The binder covered a stretch of β-sheet, along with an adjoining loop, on a nuclear transport factor 2 family protein from Actinomycetes. Small residues lay at one end of this surface, and larger hydrophobic, aromatic and charged side chains made up much of the rest. All structures and effects reported here came from computational prediction, and real binding may differ.

Target sequence: MPKLSEDKITQVVRSYLELAGHGSAEGQSSADEVAHLFADNAIFESGGNTHRGIDAIRSAYHSLWDGREQEIELVSLKVAGAGAAVHLQVIFSGQRVDVIDVMSFDEDAKIASLRTY

Starting binder sequence: SKERRELKKLIKEVLSEEYGETEESVAERDEFLKNLGKVKSVETLIKMLKEAKDYAREGNKDMAEVYYNAFLQLFKAQ

Here is the predicted structure of the unmutated complex.
Amino acid sequence: MPKLSEDKITQVVRSYLELAGHGSAEGQSSADEVAHLFADNAIFESGGNTHRGIDAIRSAYHSLWDGREQEIELVSLKVAGAGAAVHLQVIFSGQRVDVIDVMSFDEDAKIASLRTY
Amino acid sequence: SKERRELKKLIKEVLSEEYGETEESVAERDEFLKNLGKVKSVETLIKMLKEAKDYAREGNKDMAEVYYNAFLQLFKAQ
């Protein structure tokens, strides 16, 4: 019986980070794949922009990751119920930038919202 | 600044109201206050603590904890 669990949330977060680390290193971004991690009516908020729904989210990730070679390191993952605070470091062009993603999940372990800080 | 005073107020409120006062929590609070002048992301830290408070007020303890942990992650990254 599938149900939302900390292990399942961790699995989704790791899948998300793996896709972010693939970016455009070998070609086109994994935008289609990452969009499938989101709920149909999910919200992605980044850079002062809000993207609603899978089509907008796919397009946002395509733009964010196109032509981008980056490495992702997970620093800290804190799960509580159906939410997660994800501290990661993006390594790009010799620079290391800290990013905090705050995520919430629906009953099917799809990302319902993701806000990048 | 006005924003740093607001952050200081929120730190005190969240730590005393949400986690109680133990020797460990007071020491943690004092360390945050000692380092407050070094932080660069004051507006974002305020937003995170306000979200934590709003979720706690609404009874959503899980998301309140998520935003508090996000605050800790960001503060430590300064």
């Amino acid at each position: 019986m599938p149900k939302l669990s900390e292990d399942k949330i961790t699995q989704v977060v790791r899948s998300y980070l793996e896709l972010a680390g693939h970016g455009s290193a070998e070609g086109q971004s994994s935008a289609d794949e990452v969009a499938h991690l989101f709920a149909d009516n999910a919200i992605f908020e980044s850079g002062g922009n809000t993207h609603r729904g899978i089509d907008a989210i796919r397009s946002a990730y395509h733009s964010l990751w196109d032509g981008r070679e980056q490495e992702i390191e997970l620093v800290s993952l804190k799960v509580a119920g159906a939410g997660a605070a994800v501290h990661l470091q993006v390594i790009f062009s010799g620079q290391r930038v800290d990013v905090i993603d705050v995520m919430s999940f629906d009953e099917d372990a799809k990302i319902a919202s993701l806000r990048t800080y | 600044s006005k924003e740093r005073r607001e952050l200081k107020k929120l730190i005190k409120e969240v730590l005393s109201e949400e986690y109680g006062e133990t020797e460990e929590s007071v020491a943690e609070r004092d360390e945050f206050l000692k380092n407050l002048g070094k932080v660069k992301s004051v507006e974002t830290l305020i937003k995170m603590l306000k979200e934590a408070k709003d979720y706690a007020r609404e009874g959503n303890k899980d998301m309140a904890e998520v935003y508090y942990n996000a605050f800790l992650q960001l503060f430590k990254a300064q």

The binder, a helical protein of 78 residues, laid helix 4 across the sheet, while helix 3 reached the target's Ile100 and Tyr117. Each mutant was made from, and compared with, the best design up to that point, called the template. The starting binder was the first template.

## Mutant 1: Q73M

Gln73, in binder helix 4, hydrogen-bonded to the target's Ser76 side chain and to the backbone of Ser76 and Ala85, and rested against Ala85 and His87. Swapping it for methionine was predicted to leave binding about the same, and the template was kept.

Met73 gave up the hydrogen bonds but lay along target residues Ser76, Leu77, Lys78, Ala85, Val86, His87 and Ile100. The binder's Tyr67 also formed a hydrogen bond to the target's Tyr117. Broader packing probably made up for the lost polar contacts.

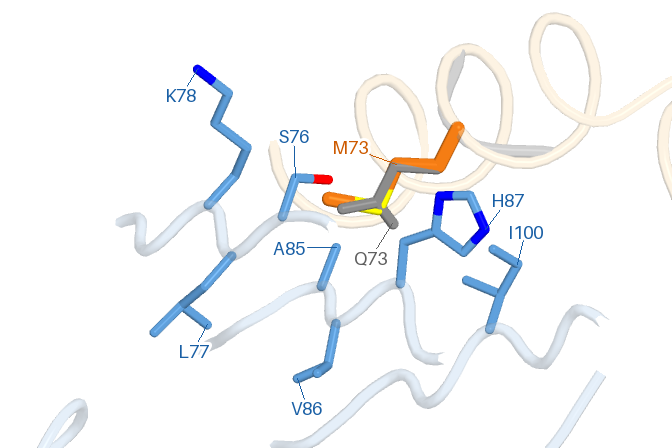
The Q73M swap, with the old side chain in gray, the new one in orange and target residues including Ser76, Ala85, His87 and Ile100 in blue. Only one of the repeated predictions is pictured each time, with dashes for its possible hydrogen bonds; only those that persist from model to model count as bonds in the text.

## Mutant 2: N60D and Q73M

The same swap of the hydrogen-bonding Gln73 was paired with N60D, in a binder loop where Asn60 had no lasting contact with the target. The modelled interaction was essentially unchanged, and neither swap was retained.

Asp60 stayed clear of the target, and Met73 covered much the same patch as before, apart from the target's Val86. The added negative charge apparently mattered little here.

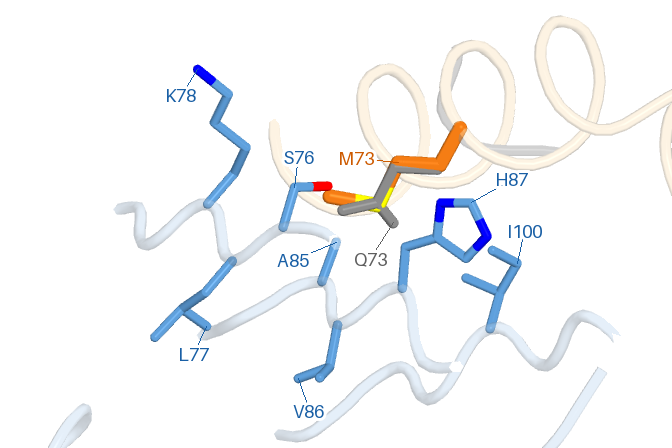
Q73M beside target residues Ser76, Lys78, Ala85, His87 and Ile100.

## Mutant 3: M63H and Y67S

In binder helix 4, Met63 grazed the target's Gly83, Val102, Met103 and Ser104, while Tyr67 lay against Val102 and Tyr117. Replacing them with histidine and serine was predicted to impair binding, so the template stood.

Neither new residue held on to the target, and the binder's Met48 lost touch with the target's Ile100. Serine is far too short to fill the space of an aromatic ring, which was a plausible cause, although the histidine may have contributed.

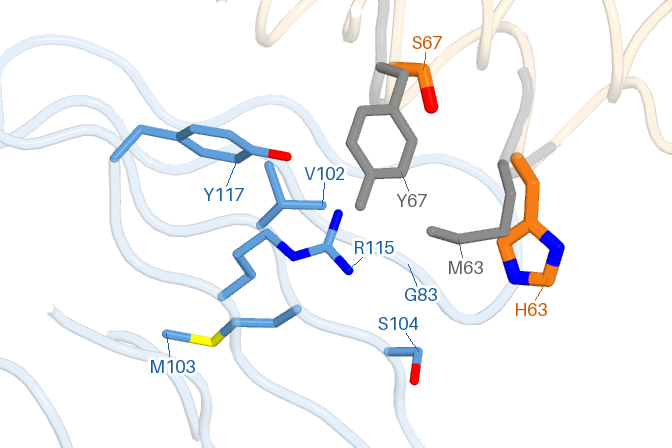
Y67S and M63H, shown with target residues Gly83, Val102, Met103 and Tyr117.

## Mutant 4: A77N

Ala77, near the end of binder helix 4, touched the target's Asp98. Asparagine in its place had no appreciable effect on predicted binding and was not adopted.

Asn77 hydrogen-bonded to the target's Asp98 and reached His87, while the binder's Gln73 added contact with the target's Ile100. The new hydrogen bond may merely have replaced those that both groups would otherwise make with water.

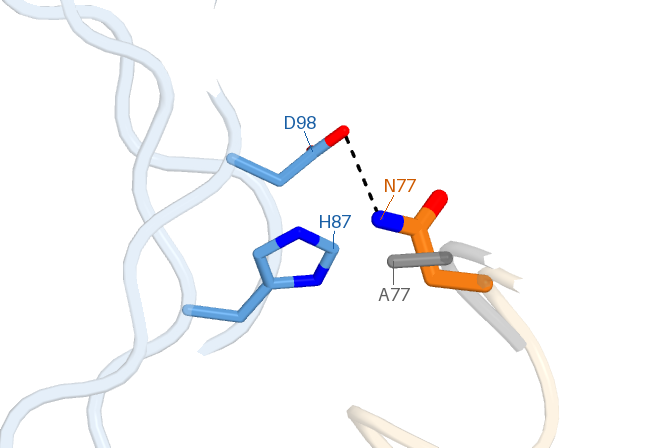
A77N next to the target's His87 and Asp98.

## Mutant 5: D62Y and L74I

These swaps lay at opposite ends of binder helix 4, where Asp62 met the target's Ala80 and Gly81, and Leu74 met Ile100. With tyrosine and isoleucine installed, the modelled interaction got weaker, and the pair was dropped.

Both new residues kept their predecessors' partners, but the binder's Met48 no longer reached the target's Ile100. The bulky tyrosine or the β-branched isoleucine may have altered how the helices sat, though their effects could not be separated.

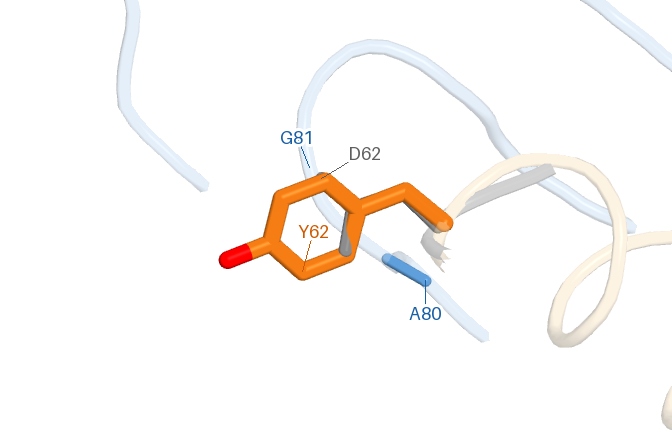
D62Y with the target's Ala80 and Gly81.

## Mutant 6: V66I and Q73N

Binder Val66 sat over the target's Gly83, Ala84 and Ala85, and Gln73 supplied the hydrogen bonds around the target's Ser76. Lengthening the first to isoleucine and shortening the second to asparagine left the predicted stability of the complex about where it was. The template remained in place.

Ile66 extended its reach to the target's Lys78, Val79 and Ala80. Asn73 hydrogen-bonded to the target's Ser76 and His87 but lost the backbone bonds, and the binder's Glu65 came away from the target's Ala80. Gains and losses may have cancelled.

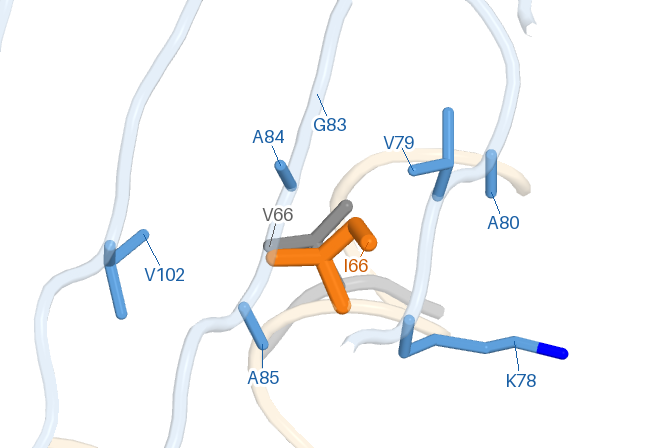
V66I among target residues Lys78, Val79, Ala80, Gly83, Ala84 and Ala85.

## Mutant 7: E65N

Glu65, in binder helix 4, leaned on the target's Ala80. The swap to asparagine was predicted to be roughly neutral for binding and was not carried forward.

The shorter, uncharged Asn65 only brushed that alanine, suggesting that neither the glutamate's charge nor its full contact contributed much.

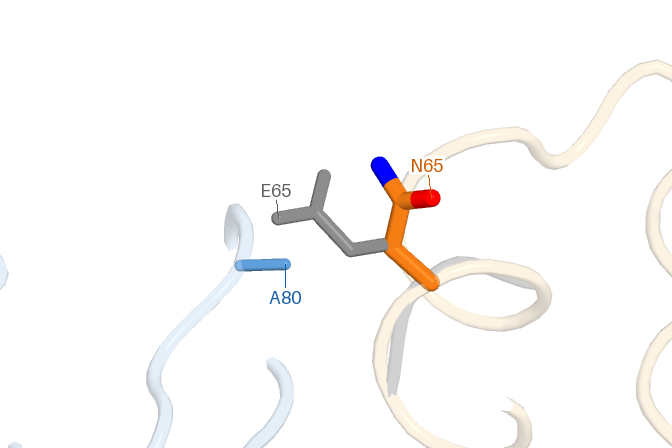
E65N alongside the target's Ala80.

## Mutant 8: D62H and E65Y

Both acidic binder residues near the target's Ala80 were exchanged for aromatic ones: Asp62, which also touched the target's Gly81, and Glu65. This combination was predicted to destabilize the complex severely and was discarded.

The binder adopted a different pose, in which neither His62 nor Tyr65 maintained contact with the target. A pair of rings may have been too bulky for the approach to the target loop, but neither was tested alone.

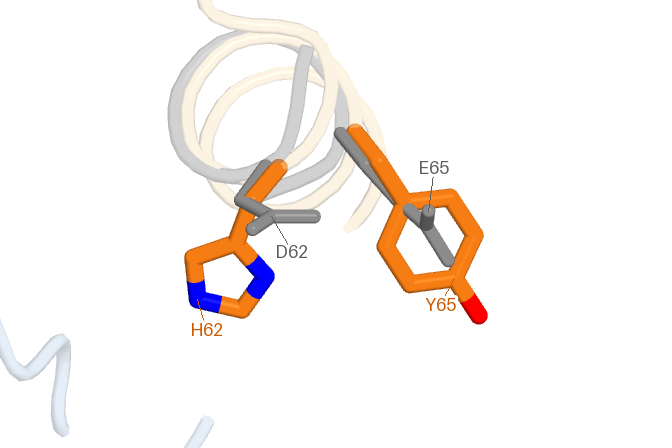
D62H and E65Y, with the old binder laid onto the new pose and no target residue near enough to be drawn.

## Mutant 9: E43S and K76E

Neither Glu43 in binder helix 3 nor Lys76 in binder helix 4 engaged the target consistently. When they became serine and glutamate, predicted binding hardly moved, and the template was unchanged.

The new residues likewise stayed off the interface, which probably explained the tolerance. The hydrogen bond from binder Tyr67 to target Tyr117 reappeared, again without evident benefit.

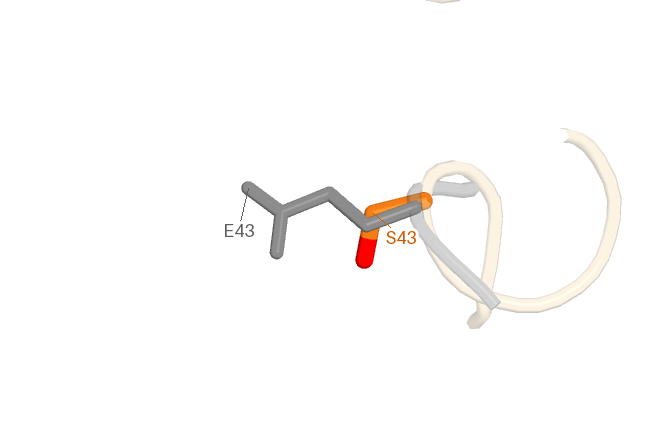
E43S, with no target residue close enough to be shown.

## Mutant 10: M48E

Met48 projected from binder helix 3 onto the target's Ile100 and Tyr117. A glutamate here was predicted to diminish binding sharply, so methionine was kept.

Glu48 formed a salt bridge with the target's Arg115 and a hydrogen bond with Tyr117, which it still touched, but it abandoned Ile100. The pose shifted, separating binder Glu65 from target Ala80, binder Val66 from target Ala85, and binder Tyr67 from target Tyr117. A carboxylate is costly to bury against hydrophobic side chains, and its new polar bonds apparently could not repay the lost packing.

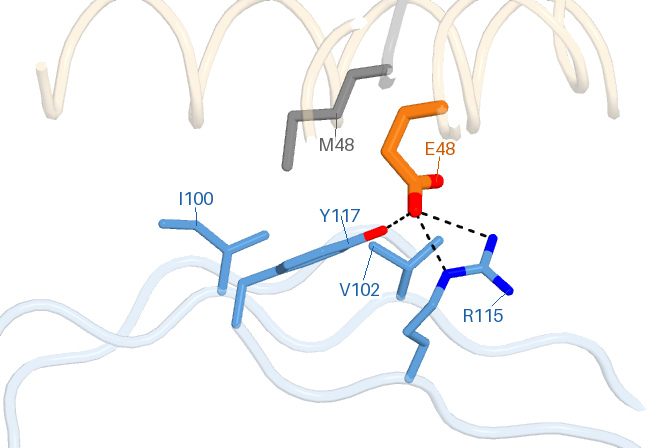
M48E with target residues Ile100, Val102, Arg115 and Tyr117.

## Mutant 11: A70I

Ala70, midway along binder helix 4, made only glancing contact with the target's Ala85, Ile100 and Val102. The modelled interaction got weaker with isoleucine at this position, and the swap was rejected.

Ile70 pressed against the target's Ile100, and the surrounding contacts rearranged. Binder residues Thr44, Met48 and Val66 lost the target's Tyr117, Ile100 and Ala85, respectively. In exchange, binder Lys47 reached target Tyr117, binder Met63 reached target Met103, and binder Asp62 hydrogen-bonded to the backbone of target Ala82. The larger side chain probably acted as a wedge between helix and sheet.

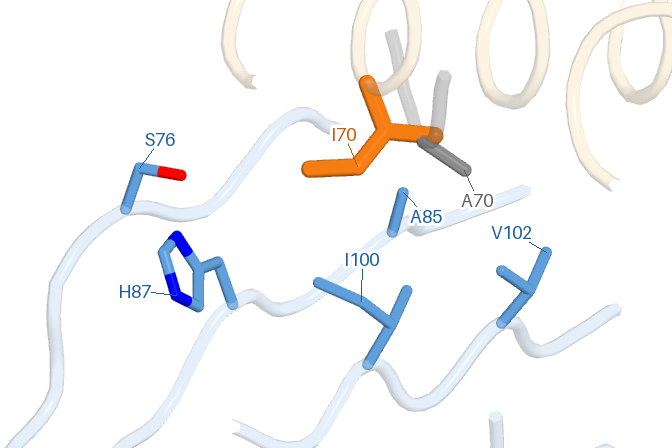
A70I facing target residues Ala85, His87, Ile100 and Val102.

## Mutant 12: D62T

Binder Asp62, beside the target's Ala80 and Gly81, was changed to threonine. The complex was predicted to be about as stable as before, and the template was retained.

Thr62 touched the same target residues, and binder Tyr67 again hydrogen-bonded to target Tyr117. A compact side chain seemed sufficient here, even without a negative charge.

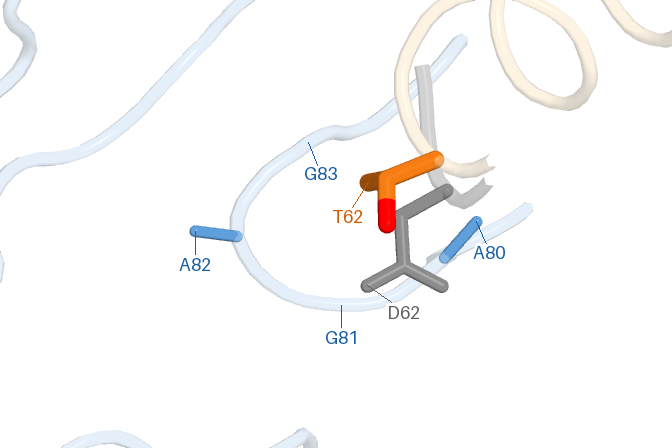
D62T near target residues Ala80, Gly81, Ala82 and Gly83.

## Mutant 13: D62P

Proline was next to replace binder Asp62 at its contact with the target's Ala80 and Gly81. Binding was predicted to be neither better nor worse to any clear degree, so aspartate stayed.

Pro62 preserved both contacts, and the binder's Val66 also reached the target's Ala80. Proline usually disrupts helices but is often accepted in the first turn, which may have explained its fit early in helix 4.

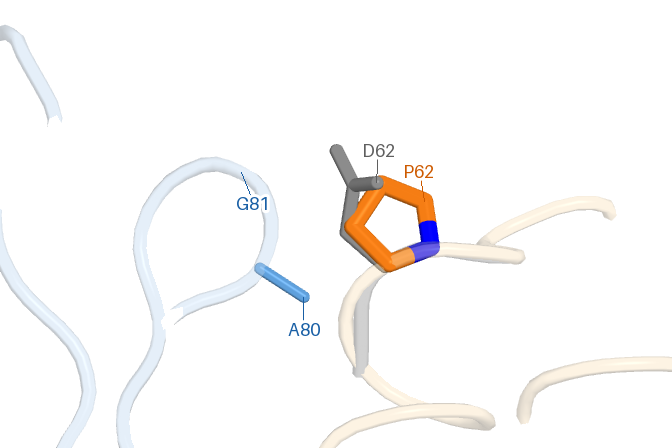
D62P against the target's Ala80 and Gly81.

## Mutant 14: T44I

Thr44, in binder helix 3, rested on the target's Tyr117. Swapping it for isoleucine made little difference to the modelled interaction, and the swap was set aside.

Ile44 lay against the same ring, to which binder Tyr67 also hydrogen-bonded. Both threonine and isoleucine are β-branched, and the extra hydrophobic bulk found no new partner.

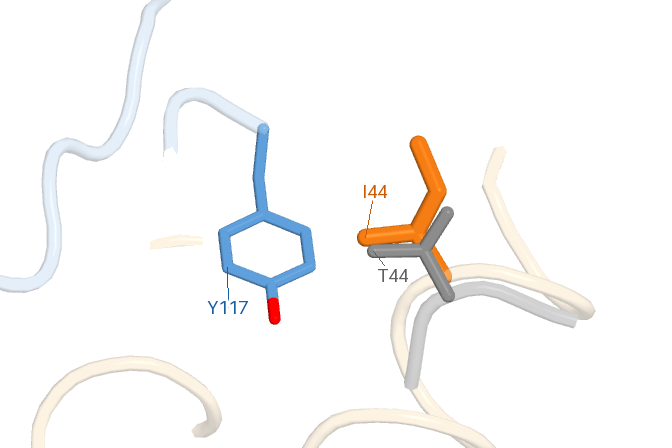
T44I beside the target's Tyr117.

## Mutant 15: F32L

Phe32 lay in binder helix 2 and had no sustained contact with the target. Its replacement by leucine was predicted to boost binding, and this mutant became the template.

Leu32 did not engage the target either, so the contacts did not explain the gain. One possibility was that the smaller side chain let the binder's own helices settle together more favorably.

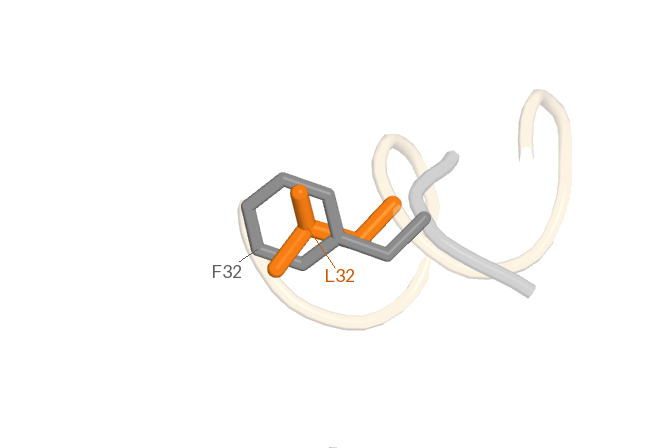
F32L, with no target residue within drawing range.

## Mutant 16: Q73M

Methionine was tried again in place of binder Gln73, which still hydrogen-bonded to the target's Ser76 and Ala85 in the F32L template. Predicted binding stayed about level, and glutamine was kept.

Met73 spread over target residues Ser76, Leu77, Lys78, Ala85, His87 and Ile100, and binder Tyr67 gained a hydrogen bond to target Arg115. Packing and hydrogen bonding again appeared interchangeable at position 73.

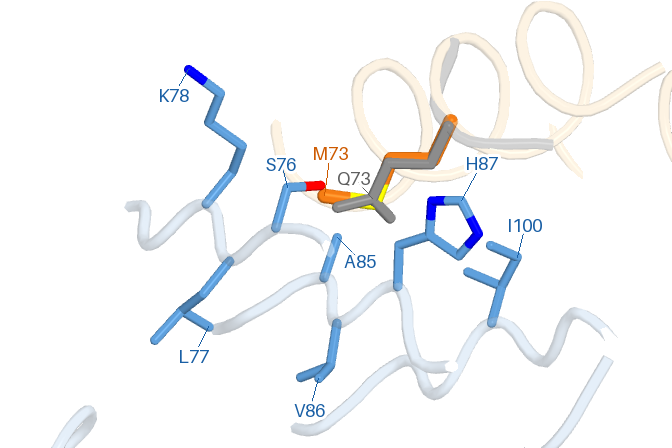
Q73M with target residues Ser76, Leu77, Lys78, Ala85, His87 and Ile100.

## Mutant 17: S41Q and A56L

Ser41, in a binder loop, and Ala56, in binder helix 3, both lacked persistent contact with the target. Together, glutamine and leucine at these positions were predicted to stabilize the complex, and both joined F32L in the template.

Neither new residue bore on the target. Binder Tyr67 hydrogen-bonded to target Arg115, but that bond had brought no gain in mutant 16 and was therefore a weak explanation. An indirect effect on the binder's fold was plausible, and it could not be assigned to either swap.

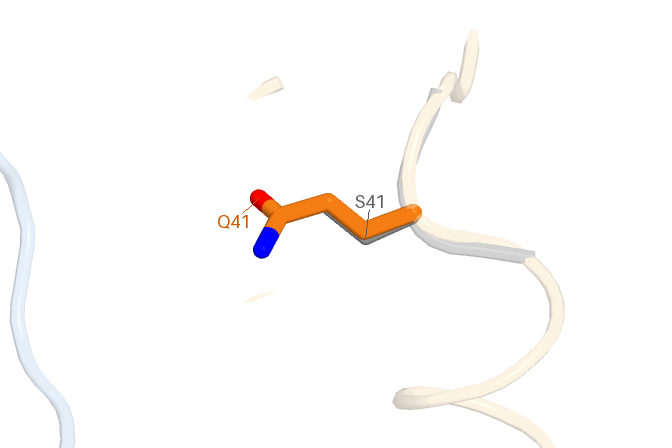
S41Q, with no target residue near enough to appear.

## Mutant 18: A70L

Binder Ala70, which skimmed the target's Ala85, Ile100 and Val102, was enlarged to leucine. The swap was predicted to impair binding drastically, and the template was left as it was.

The binder could not be placed reliably on the target, so no contacts could be assigned to Leu70. Taken with A70I, this suggested that the space beneath the helix was too tight for a large branched side chain.

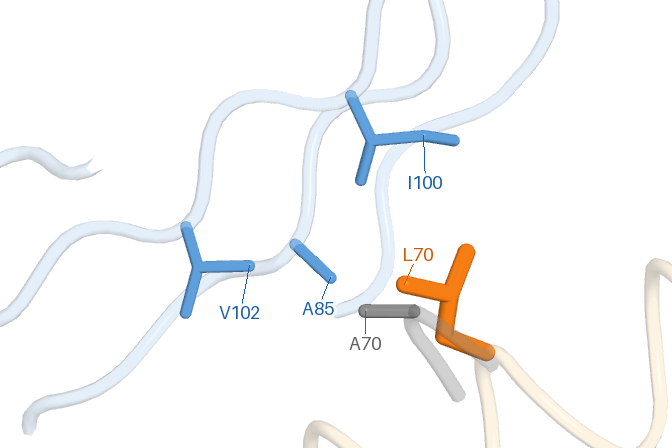
A70L, shown with target residues Ala85, Ile100 and Val102.

## Mutant 19: V66L and L74N

In the template, binder Val66 covered the target's Ala80, Gly83, Ala84 and Ala85, and Leu74 lay against the target's Ile100. With leucine and asparagine in their respective places, the modelled interaction got much weaker, and neither swap was taken up.

Leu66 kept the valine's partners and added the target's Lys78, whereas Asn74 scarcely reached Ile100. Binder Gln73 also lost its hydrogen bond to the backbone of target Ser76. Placing a polar amide on a hydrophobic patch was a likely cause, though a poor fit of Leu66 could not be excluded.

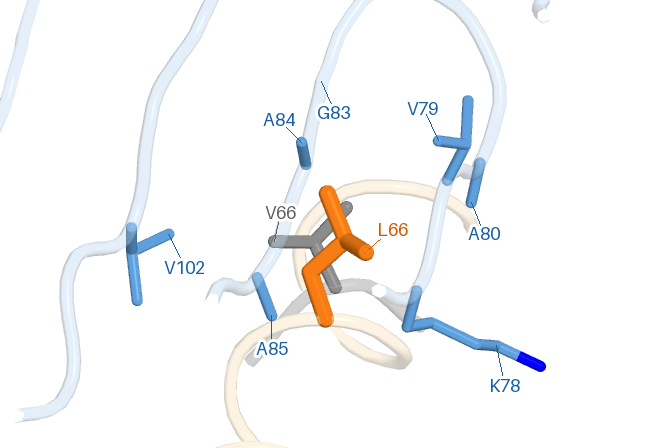
V66L over target residues Lys78, Ala80, Gly83, Ala84 and Ala85.

## The resulting design

The best design overall was mutant 17, which carried F32L, S41Q and A56L.

Final binder sequence: SKERRELKKLIKEVLSEEYGETEESVAERDELLKNLGKVKQVETLIKMLKEAKDYLREGNKDMAEVYYNAFLQLFKAQ

It was predicted to bind far better than the starting binder, and its interface was modelled with confidence. The original contacts were preserved. In addition, binder Val66 reached target Ala80, and the target's Arg115 formed a hydrogen bond with binder Tyr67 and a salt bridge with binder Glu51.

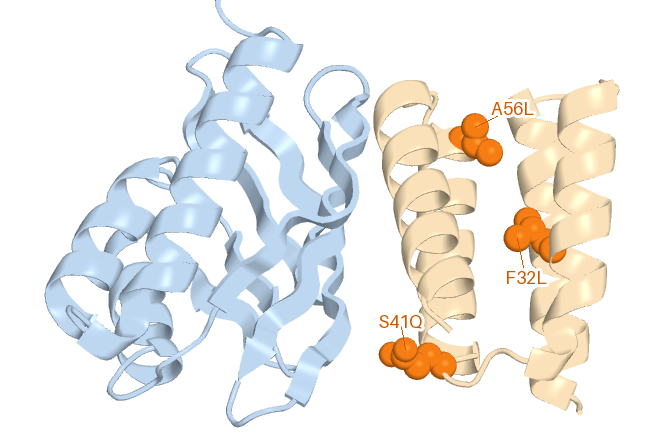
The whole final complex, with the target in pale blue, the binder in pale orange and the side chains that differ from the start as orange spheres.

## What the predictions favored

The predictions favored hydrophobic cover for the target's Ile100, Val102 and Tyr117, supplied by binder Met48, Tyr67 and Leu74. Met48 had the most direct support, and every mutant seen to lose contact between position 48 and the target's Ile100 was predicted to bind worse. The evidence for Tyr67 and Leu74 came only from paired swaps. Binder position 70 favored the small alanine, and position 66 accommodated valine or isoleucine over the target's small residues from Ala80 to Ala85.

Other binder positions were more permissive. Position 73 accepted glutamine, methionine or, alongside V66I, asparagine near the target's Ser76 and His87. Position 62 accepted compact residues, and positions 44, 65 and 77 each tolerated a swap without benefit.

The changes to avoid were a negative charge at binder position 48, added bulk at 70 and, less certainly, small or polar residues at 67 and 74 or aromatic rings at 62 and 65. Extra contacts alone did not ensure stronger predicted binding. The gains came from keeping the interface residues intact and changing positions that did not themselves grip the target.